Changes to a nanobody against a clostridial excisionase-family protein

Our target is a DNA binding domain protein of the excisionase family from Clostridia: MRLGDLRDLPPFLTVEEAAELLRLKKRTAYDLVARGEIPSVRLGRFIRIPAASVIRMARLGELEEGGAGPEKHNS

Our starting binder is this nanobody, numbered sequentially along its chain: QVQLVESGGRLVQTGGSLRLSCAASGDTSSIVTMGWFRQAPGKEREFVAAIFVNRGPAYYADSVAGRFTISRDNAKNTVALQMNSLKPEDTAIYYCAAKSVDGYGKFRNYWGQGTQVTVSS

Computed backbone of the complex, before any changes:
């Protein structure tokens, strides 16, 4: 049994849902959407966030190509 | 600043189970996801499992799906990896990892020092 599996997420999220998953304040999430830093699509008059984009933003060790596993970035 | 400390790695027999734990300290309210990577001798680091710390959705590498379960501890700053039906190919150093976001929306990755898991035949 798989609880909380990302495969069960709807394909599109509200900005608030994306903010909750990314632990961003609602205002910060809207600002990032407006700046294009959180990818969004228009579905009718509503703005929605592809769930795949949220997963990609939250993926560990992938945003910087040079992320070699055991290298520490703790300062 | 976030610091990660793994524990629980040891020698186990094929078919056995093991639970790893990772405790986060420092600016833990900024952590979005926590997870596990592993690196076997002579191989590249590979993703194992991760979980969103808020609401708790999880995702897994295909090689461990159905055998490993990642969960948040009630302490909120700790995640655990329950590893069942262990195989020799699971032998690796397991690294805890975290992704955080700051007040400006910037994301940063953090890594622990690793804990050795050895699965003998």

The structures and every effect on binding are computed, not measured: they reflect how a structure prediction model judges the interface.

1. We begin by changing the binder's Thr33 to Pro in CDR1 and Asn54 to Gln in CDR2. With these introduced, predicted affinity for the target holds steady. Proline keeps contact with the target's Leu60 but loses threonine's hydrogen bond to the backbone of Ala58. Glutamine trades a hydrogen bond to the target's Glu20 backbone for one to Arg23. The starting design remains the running best.

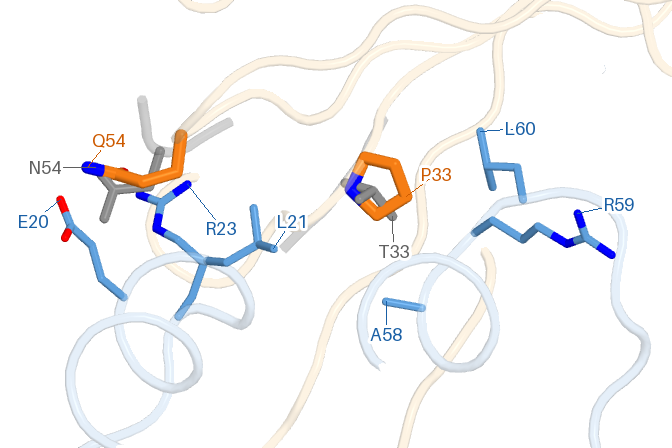
Thr33 to Pro and Asn54 to Gln near the target's Glu20, Arg23, Ala58 and Leu60, with old side chains in gray, new ones in orange and target residues in blue. Each close-up shows one of several predicted models, with close polar atoms joined by dashes; the text counts only contacts that most of the models share.

2. If we change Pro57 to Ser in CDR2, binding is likely to be comparable. Proline lies against the target's Leu6 and Leu21, whereas the small, polar serine only grazes that area. The binder's Arg55 picks up contacts with the target's Leu9 and Leu21, which may compensate. We keep proline.

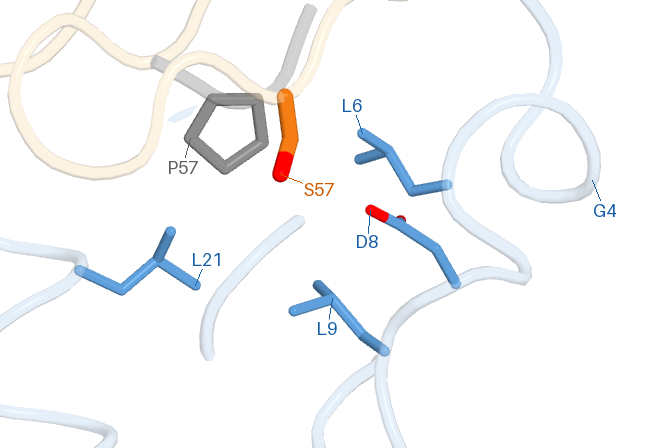
Pro57 to Ser, with the target's Leu6, Asp8, Leu9 and Leu21.

3. Change Phe52 to Ile, also in CDR2, and we get a stronger binder, by prediction. The ring touches the target's Leu6, Leu21 and Ala58; isoleucine meets Ile55 and Ala58. The nanobody settles differently, bringing its Val32 against the target's Ala58 and its Ala50 against Leu60. Perhaps the smaller, branched side chain lets these hydrophobic surfaces fit together better. This becomes the running best.

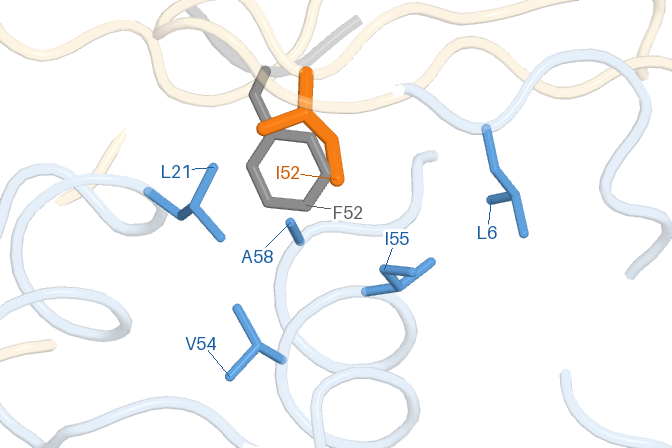
Phe52 to Ile, with the target's Leu6, Leu21, Ile55 and Ala58.

4. With Pro57 to Leu and Ala58 to Thr introduced in CDR2, predicted affinity rises. Leucine keeps proline's contacts with the target's Leu6 and Leu9, giving up Ile55 and adding Asp5. Threonine retains the backbone pairing with the target's Asp5 and adds a further hydrogen bond to it. The binder's Arg55 also forms a salt bridge with the target's Glu20. Both new side chains look suited to their neighbors, though we cannot divide the credit. We carry both forward.

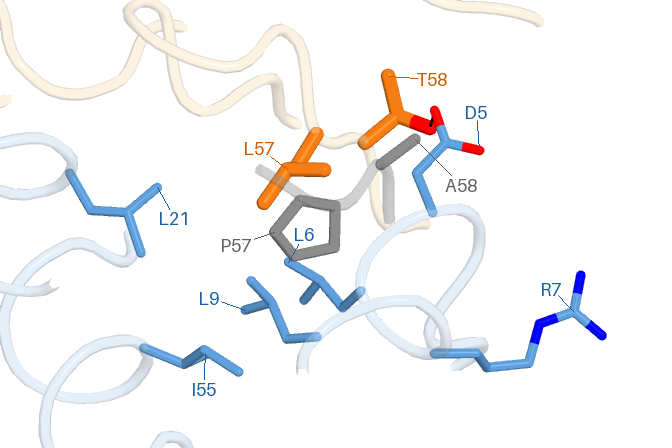
Pro57 to Leu and Ala58 to Thr, with the target's Asp5, Leu6 and Leu9.

5. If we change Val32 to Ile in CDR1 and Gly105 to Leu in CDR3, binding is likely to stay about the same. Isoleucine touches the same target residues as valine: Leu22, Arg23 and Ala58. Leucine reaches the target's Leu32, Glu37 and Ile38, but the binder's Val101 loses Arg23 and Leu24, and its Phe107 loses Leu22. Gains and losses may cancel, and we keep neither change.

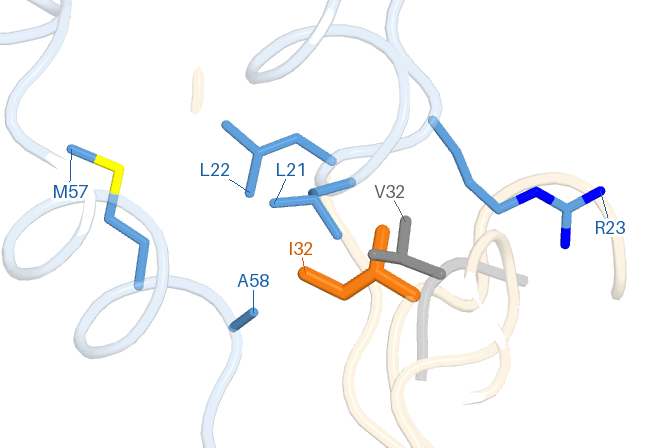
Val32 to Ile, with the target's Leu22, Arg23 and Ala58.

6. Swap Thr33 to Ser, Val53 to Met, Asn54 to Ile and, in CDR3, Asn109 to Val, and the binder is predicted to end up weaker. Serine keeps the hydrogen bond to the target's Ala58 but, lacking threonine's methyl group, loses Leu60, which Val109 now touches. Methionine hardly meets the target. Isoleucine cannot make asparagine's hydrogen bond to the target's Glu20, and the Arg55 salt bridge goes too. Those polar losses may contribute, but no change is isolated. The running best stands.

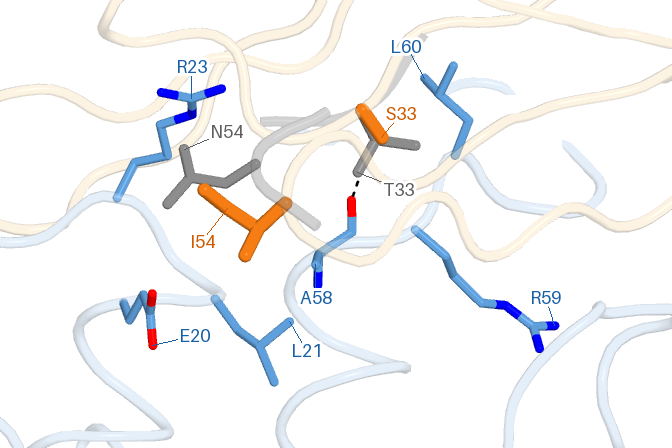
Asn54 to Ile and Thr33 to Ser, with the target's Glu20, Arg23, Ala58 and Leu60.

7. With Gly103 to Asp introduced in CDR3, computed affinity is essentially unchanged. The residue goes from skimming the target's Thr28 to making a backbone hydrogen bond with it, while the binder's Val101 loses the target's Leu24. The new charge finds no evident partner, and we keep glycine.

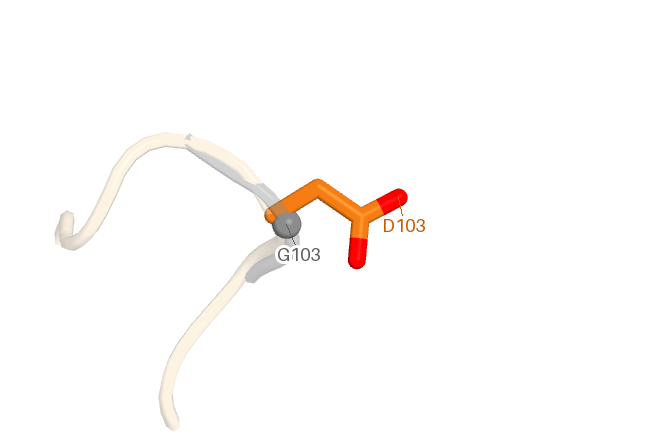
Gly103 to Asp, with no target residue near enough to be drawn.

8. If we change Arg55 to Gly, Leu57 to Pro, Thr58 to Ala and Asn109 to Val, binding is likely to be much poorer. Glycine gives up the salt bridge to the target's Glu20, proline lets go of Asp5, Leu6 and Leu9, and the hydrogen bonds from position 58 to Asp5 vanish. The binder repositions, and its Tyr59 loses the target's Met1, Leu3 and Leu6. Val109 reaching the target's Leu60 apparently cannot offset this loosening of CDR2. We discard the set.

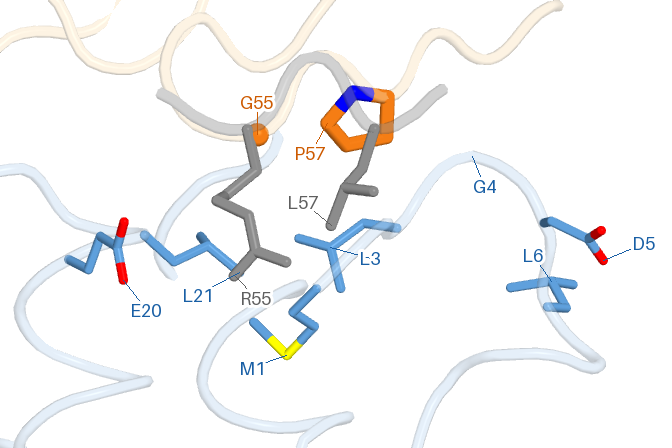
Leu57 to Pro and Arg55 to Gly, with the target's Asp5, Leu6, Glu20 and Leu21.

9. Change Asn54 to Gly, Tyr59 to Gly, Tyr104 to Arg and Asn109 to His, and we expect a weaker binder. Tyr59, in CDR2, lies against the target's Met1, Leu3, Leu6 and Arg59 and hydrogen-bonds to the Leu60 backbone; glycine surrenders all that. Gly54 loses the hydrogen bond to the target's Glu20. In CDR3, Arg104 stays as peripheral as tyrosine, and His109 reaches the target's Leu63. Removing Tyr59 is a plausible cause, though it is not tested alone. None of these changes stays.

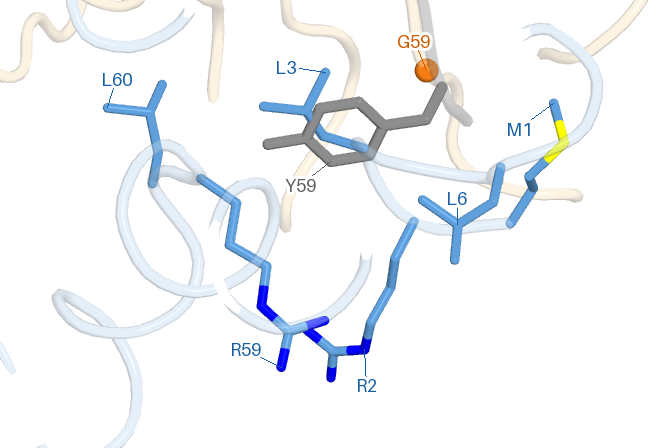
Tyr59 to Gly, with the target's Met1, Leu3, Leu6, Arg59 and Leu60.

10. With Val101 to Phe and Tyr110 to Asp introduced in CDR3, predicted affinity falls sharply. Phenylalanine keeps the target's Leu24 and trades Arg23 for Thr28 and Leu32, while the binder's Thr58 loses a hydrogen bond to the target's Asp5. Neither residue at 110 has a lasting contact with the target. The contacts do not readily explain so large a drop, and we keep the running best.

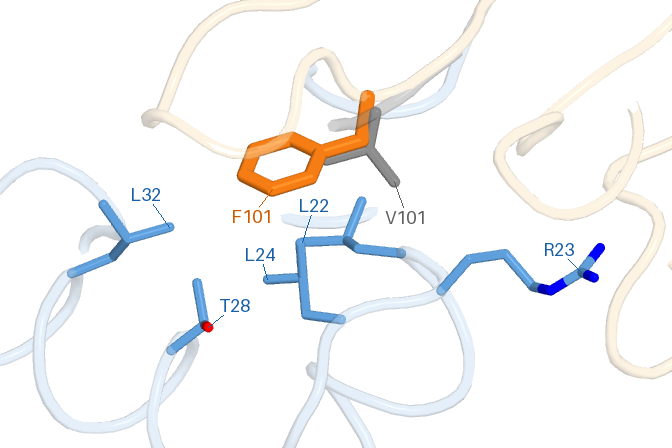
Val101 to Phe, with the target's Arg23, Leu24, Thr28 and Leu32.

11. If we change Tyr59 to Trp, Val101 to Trp, Phe107 to Trp and Tyr110 to Phe, binding is likely to be far poorer. Of tyrosine's target partners, Trp59 keeps only Arg59. In CDR3, Trp101 reaches the target's Leu24, Leu32 and Met57, Trp107 touches Leu22 and Met57 just as phenylalanine does, and Phe110 stays clear. The Arg55 salt bridge and a Thr58 hydrogen bond also disappear, so the added bulk may disturb the fit. We leave these changes behind.

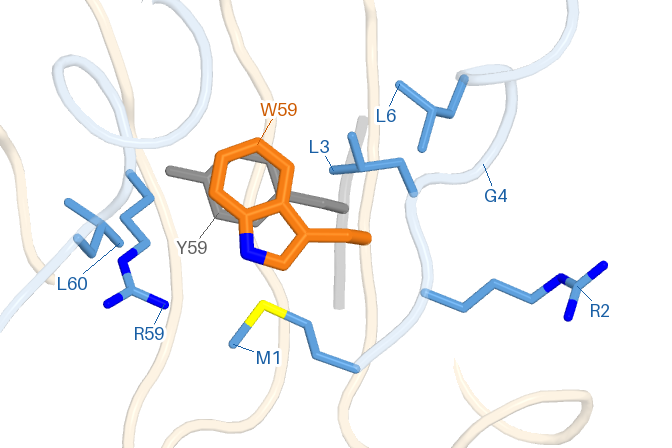
Tyr59 to Trp, with the target's Met1, Leu3, Leu6, Arg59 and Leu60.

12. Swap Gly56 to Arg in CDR2, with Phe107 to Thr, Arg108 to Leu and Tyr110 to Asp in CDR3, and the binder is predicted to be far weaker. The model cannot place it reliably, so we have no new contacts to read. Of the old residues, only Phe107 makes substantial contact, with the target's Leu22 and Met57. Losing that ring could matter, but so could altered loop shapes. The running best stands.

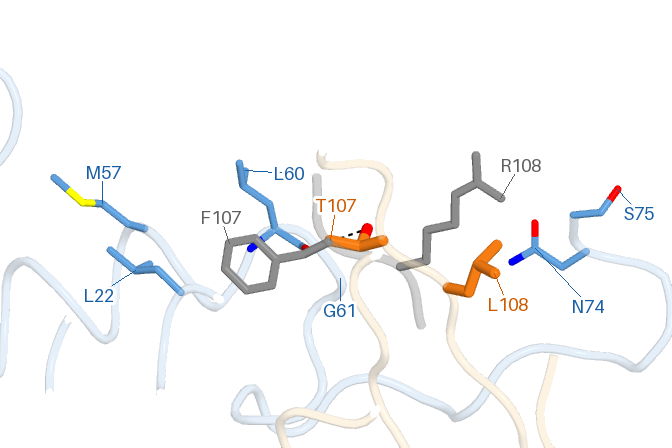
Phe107 to Thr and Arg108 to Leu, with the target's Leu22, Met57 and Ser75.

13. With Val53 to Met, Asn54 to Pro, Gly105 to Leu and Asn109 to Val introduced, predicted affinity goes up. Proline gives up the hydrogen bond to the target's Glu20 but rests against Glu20, Leu21 and Arg23, and the Arg55 salt bridge survives. Leu105 covers a hydrophobic patch made of the target's Leu22, Leu24, Leu32 and Ile38. Val109 joins the binder's Ala97 and Lys99 around the target's Leu60, while Met53 stays marginal. Extra nonpolar burial is a reasonable explanation, but all except Pro54 have appeared in designs that bring no gain, so we credit the combination. All four enter the running best.

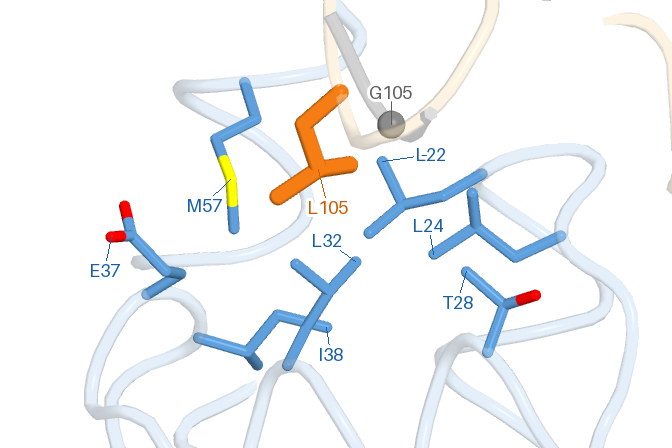
Gly105 to Leu, with the target's Leu22, Leu24, Leu32 and Ile38.

14. If we change Ser29 to Asp in CDR1, along with Arg55 to Gly, Tyr104 to Gly and Leu105 to Gly, binding is likely to be much worse. Asp29 gains a backbone hydrogen bond to the target's Arg23. But the glycines give up, in turn, the salt bridge to the target's Glu20, the contact with Thr28 and the hydrophobic patch. The binder moves, and its Thr58 loses the backbone pairing with the target's Asp5. Stripping side chains from both loops probably leaves too little to hold it in place. We keep none of this.

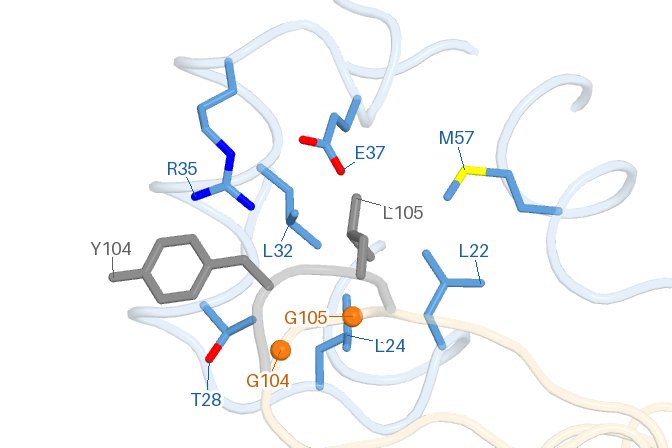
Leu105 to Gly and Tyr104 to Gly, with the target's Leu22, Leu24, Thr28 and Leu32.

15. Change only Tyr59 to Trp, and we get a far weaker binder, by prediction. Tryptophan keeps the target's Leu6 and Arg59 and adds Leu63, but loses Met1, Leu3 and the hydrogen bond to the Leu60 backbone. Elsewhere, the binder's Thr58 loses a hydrogen bond to the target's Asp5, and its Leu105 loses Leu22. Taken with the glycine variant, this suggests the site needs tyrosine's particular shape and hydroxyl group. Tyrosine stays.

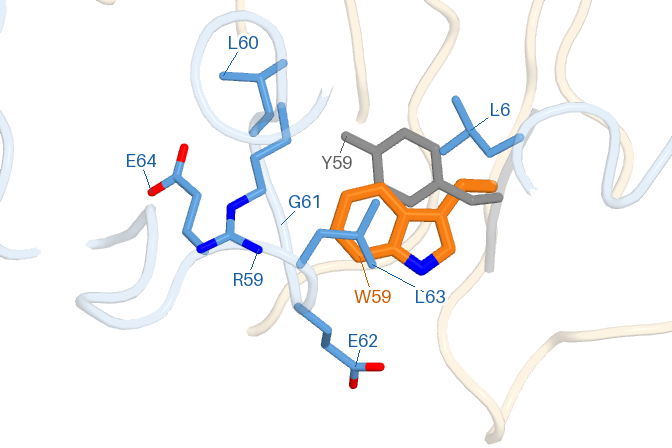
Tyr59 to Trp, with the target's Leu6, Arg59, Leu60 and Leu63.

16. With Ser30 to Ala in CDR1 and Tyr104 to Gly introduced, predicted affinity holds steady. Residue 30 only brushes the target's Arg23 either way. Glycine drops the contact with the target's Thr28, and the binder's Leu105 exchanges Leu22 and Leu24 for Met57. Tyr104 thus seems dispensable, which points to the other changes in design 14 as the source of that decline. The running best is unchanged.

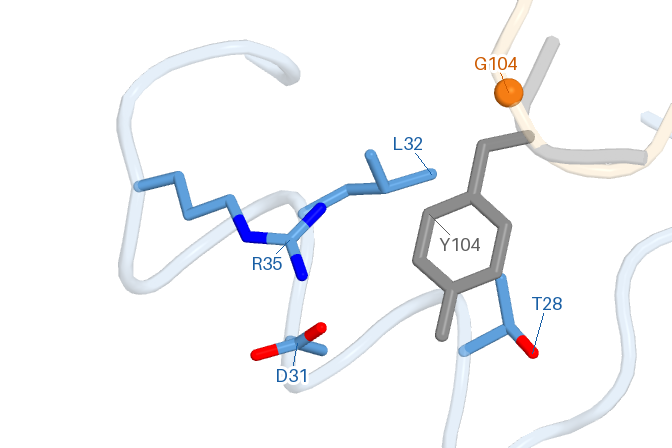
Tyr104 to Gly, with the target's Thr28 and Leu32.

The best overall is design 13, which carries Phe52 to Ile, Val53 to Met, Asn54 to Pro, Pro57 to Leu, Ala58 to Thr, Gly105 to Leu and Asn109 to Val. It is predicted to bind far better than the starting design, with a confidently modelled interface.

Here is its sequence: QVQLVESGGRLVQTGGSLRLSCAASGDTSSIVTMGWFRQAPGKEREFVAAIIMPRGLTYYADSVAGRFTISRDNAKNTVALQMNSLKPEDTAIYYCAAKSVDGYLKFRVYWGQGTQVTVSS

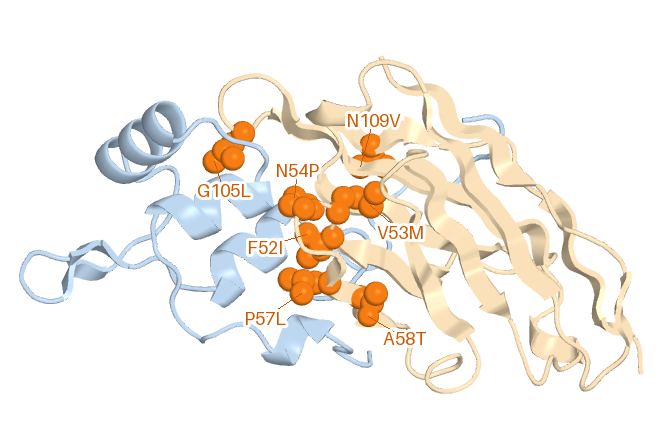
The whole final complex, with the target in pale blue, the binder in pale orange and side chains that differ from the start as orange spheres.

So what does this target want? The predictions favor a CDR2 that holds the target's N-terminal stretch: leucine at 57 against Leu6 and Leu9, threonine at 58 hydrogen-bonded to Asp5, and tyrosine at 59 reaching from Met1 to the Leu60 backbone. The binder's framework residues Tyr60 and Asp62 extend that hold through hydrogen bonds to the target's backbone at Met1 and Arg2. Nearby, they favor isoleucine over phenylalanine at binder position 52, and arginine at 55 paired with the target's Glu20, with proline at 54 beside it.

They also favor nonpolar cover for the target's hydrophobic residues: the binder's Leu105 on the patch around Leu24 and Leu32, Phe107 on Met57, and Thr33, Phe37, Ala97 and Val109 around Leu60. Much of this evidence comes from grouped changes. Binder positions 30, 103 and 104 appear tolerant of the changes tried.

The clearest thing to avoid is tryptophan at 59. Designs that put glycine at 55 or 59, place an aromatic ring at 101, or replace Phe107 or Tyr110 are also predicted to bind worse, though none of those changes is tested alone.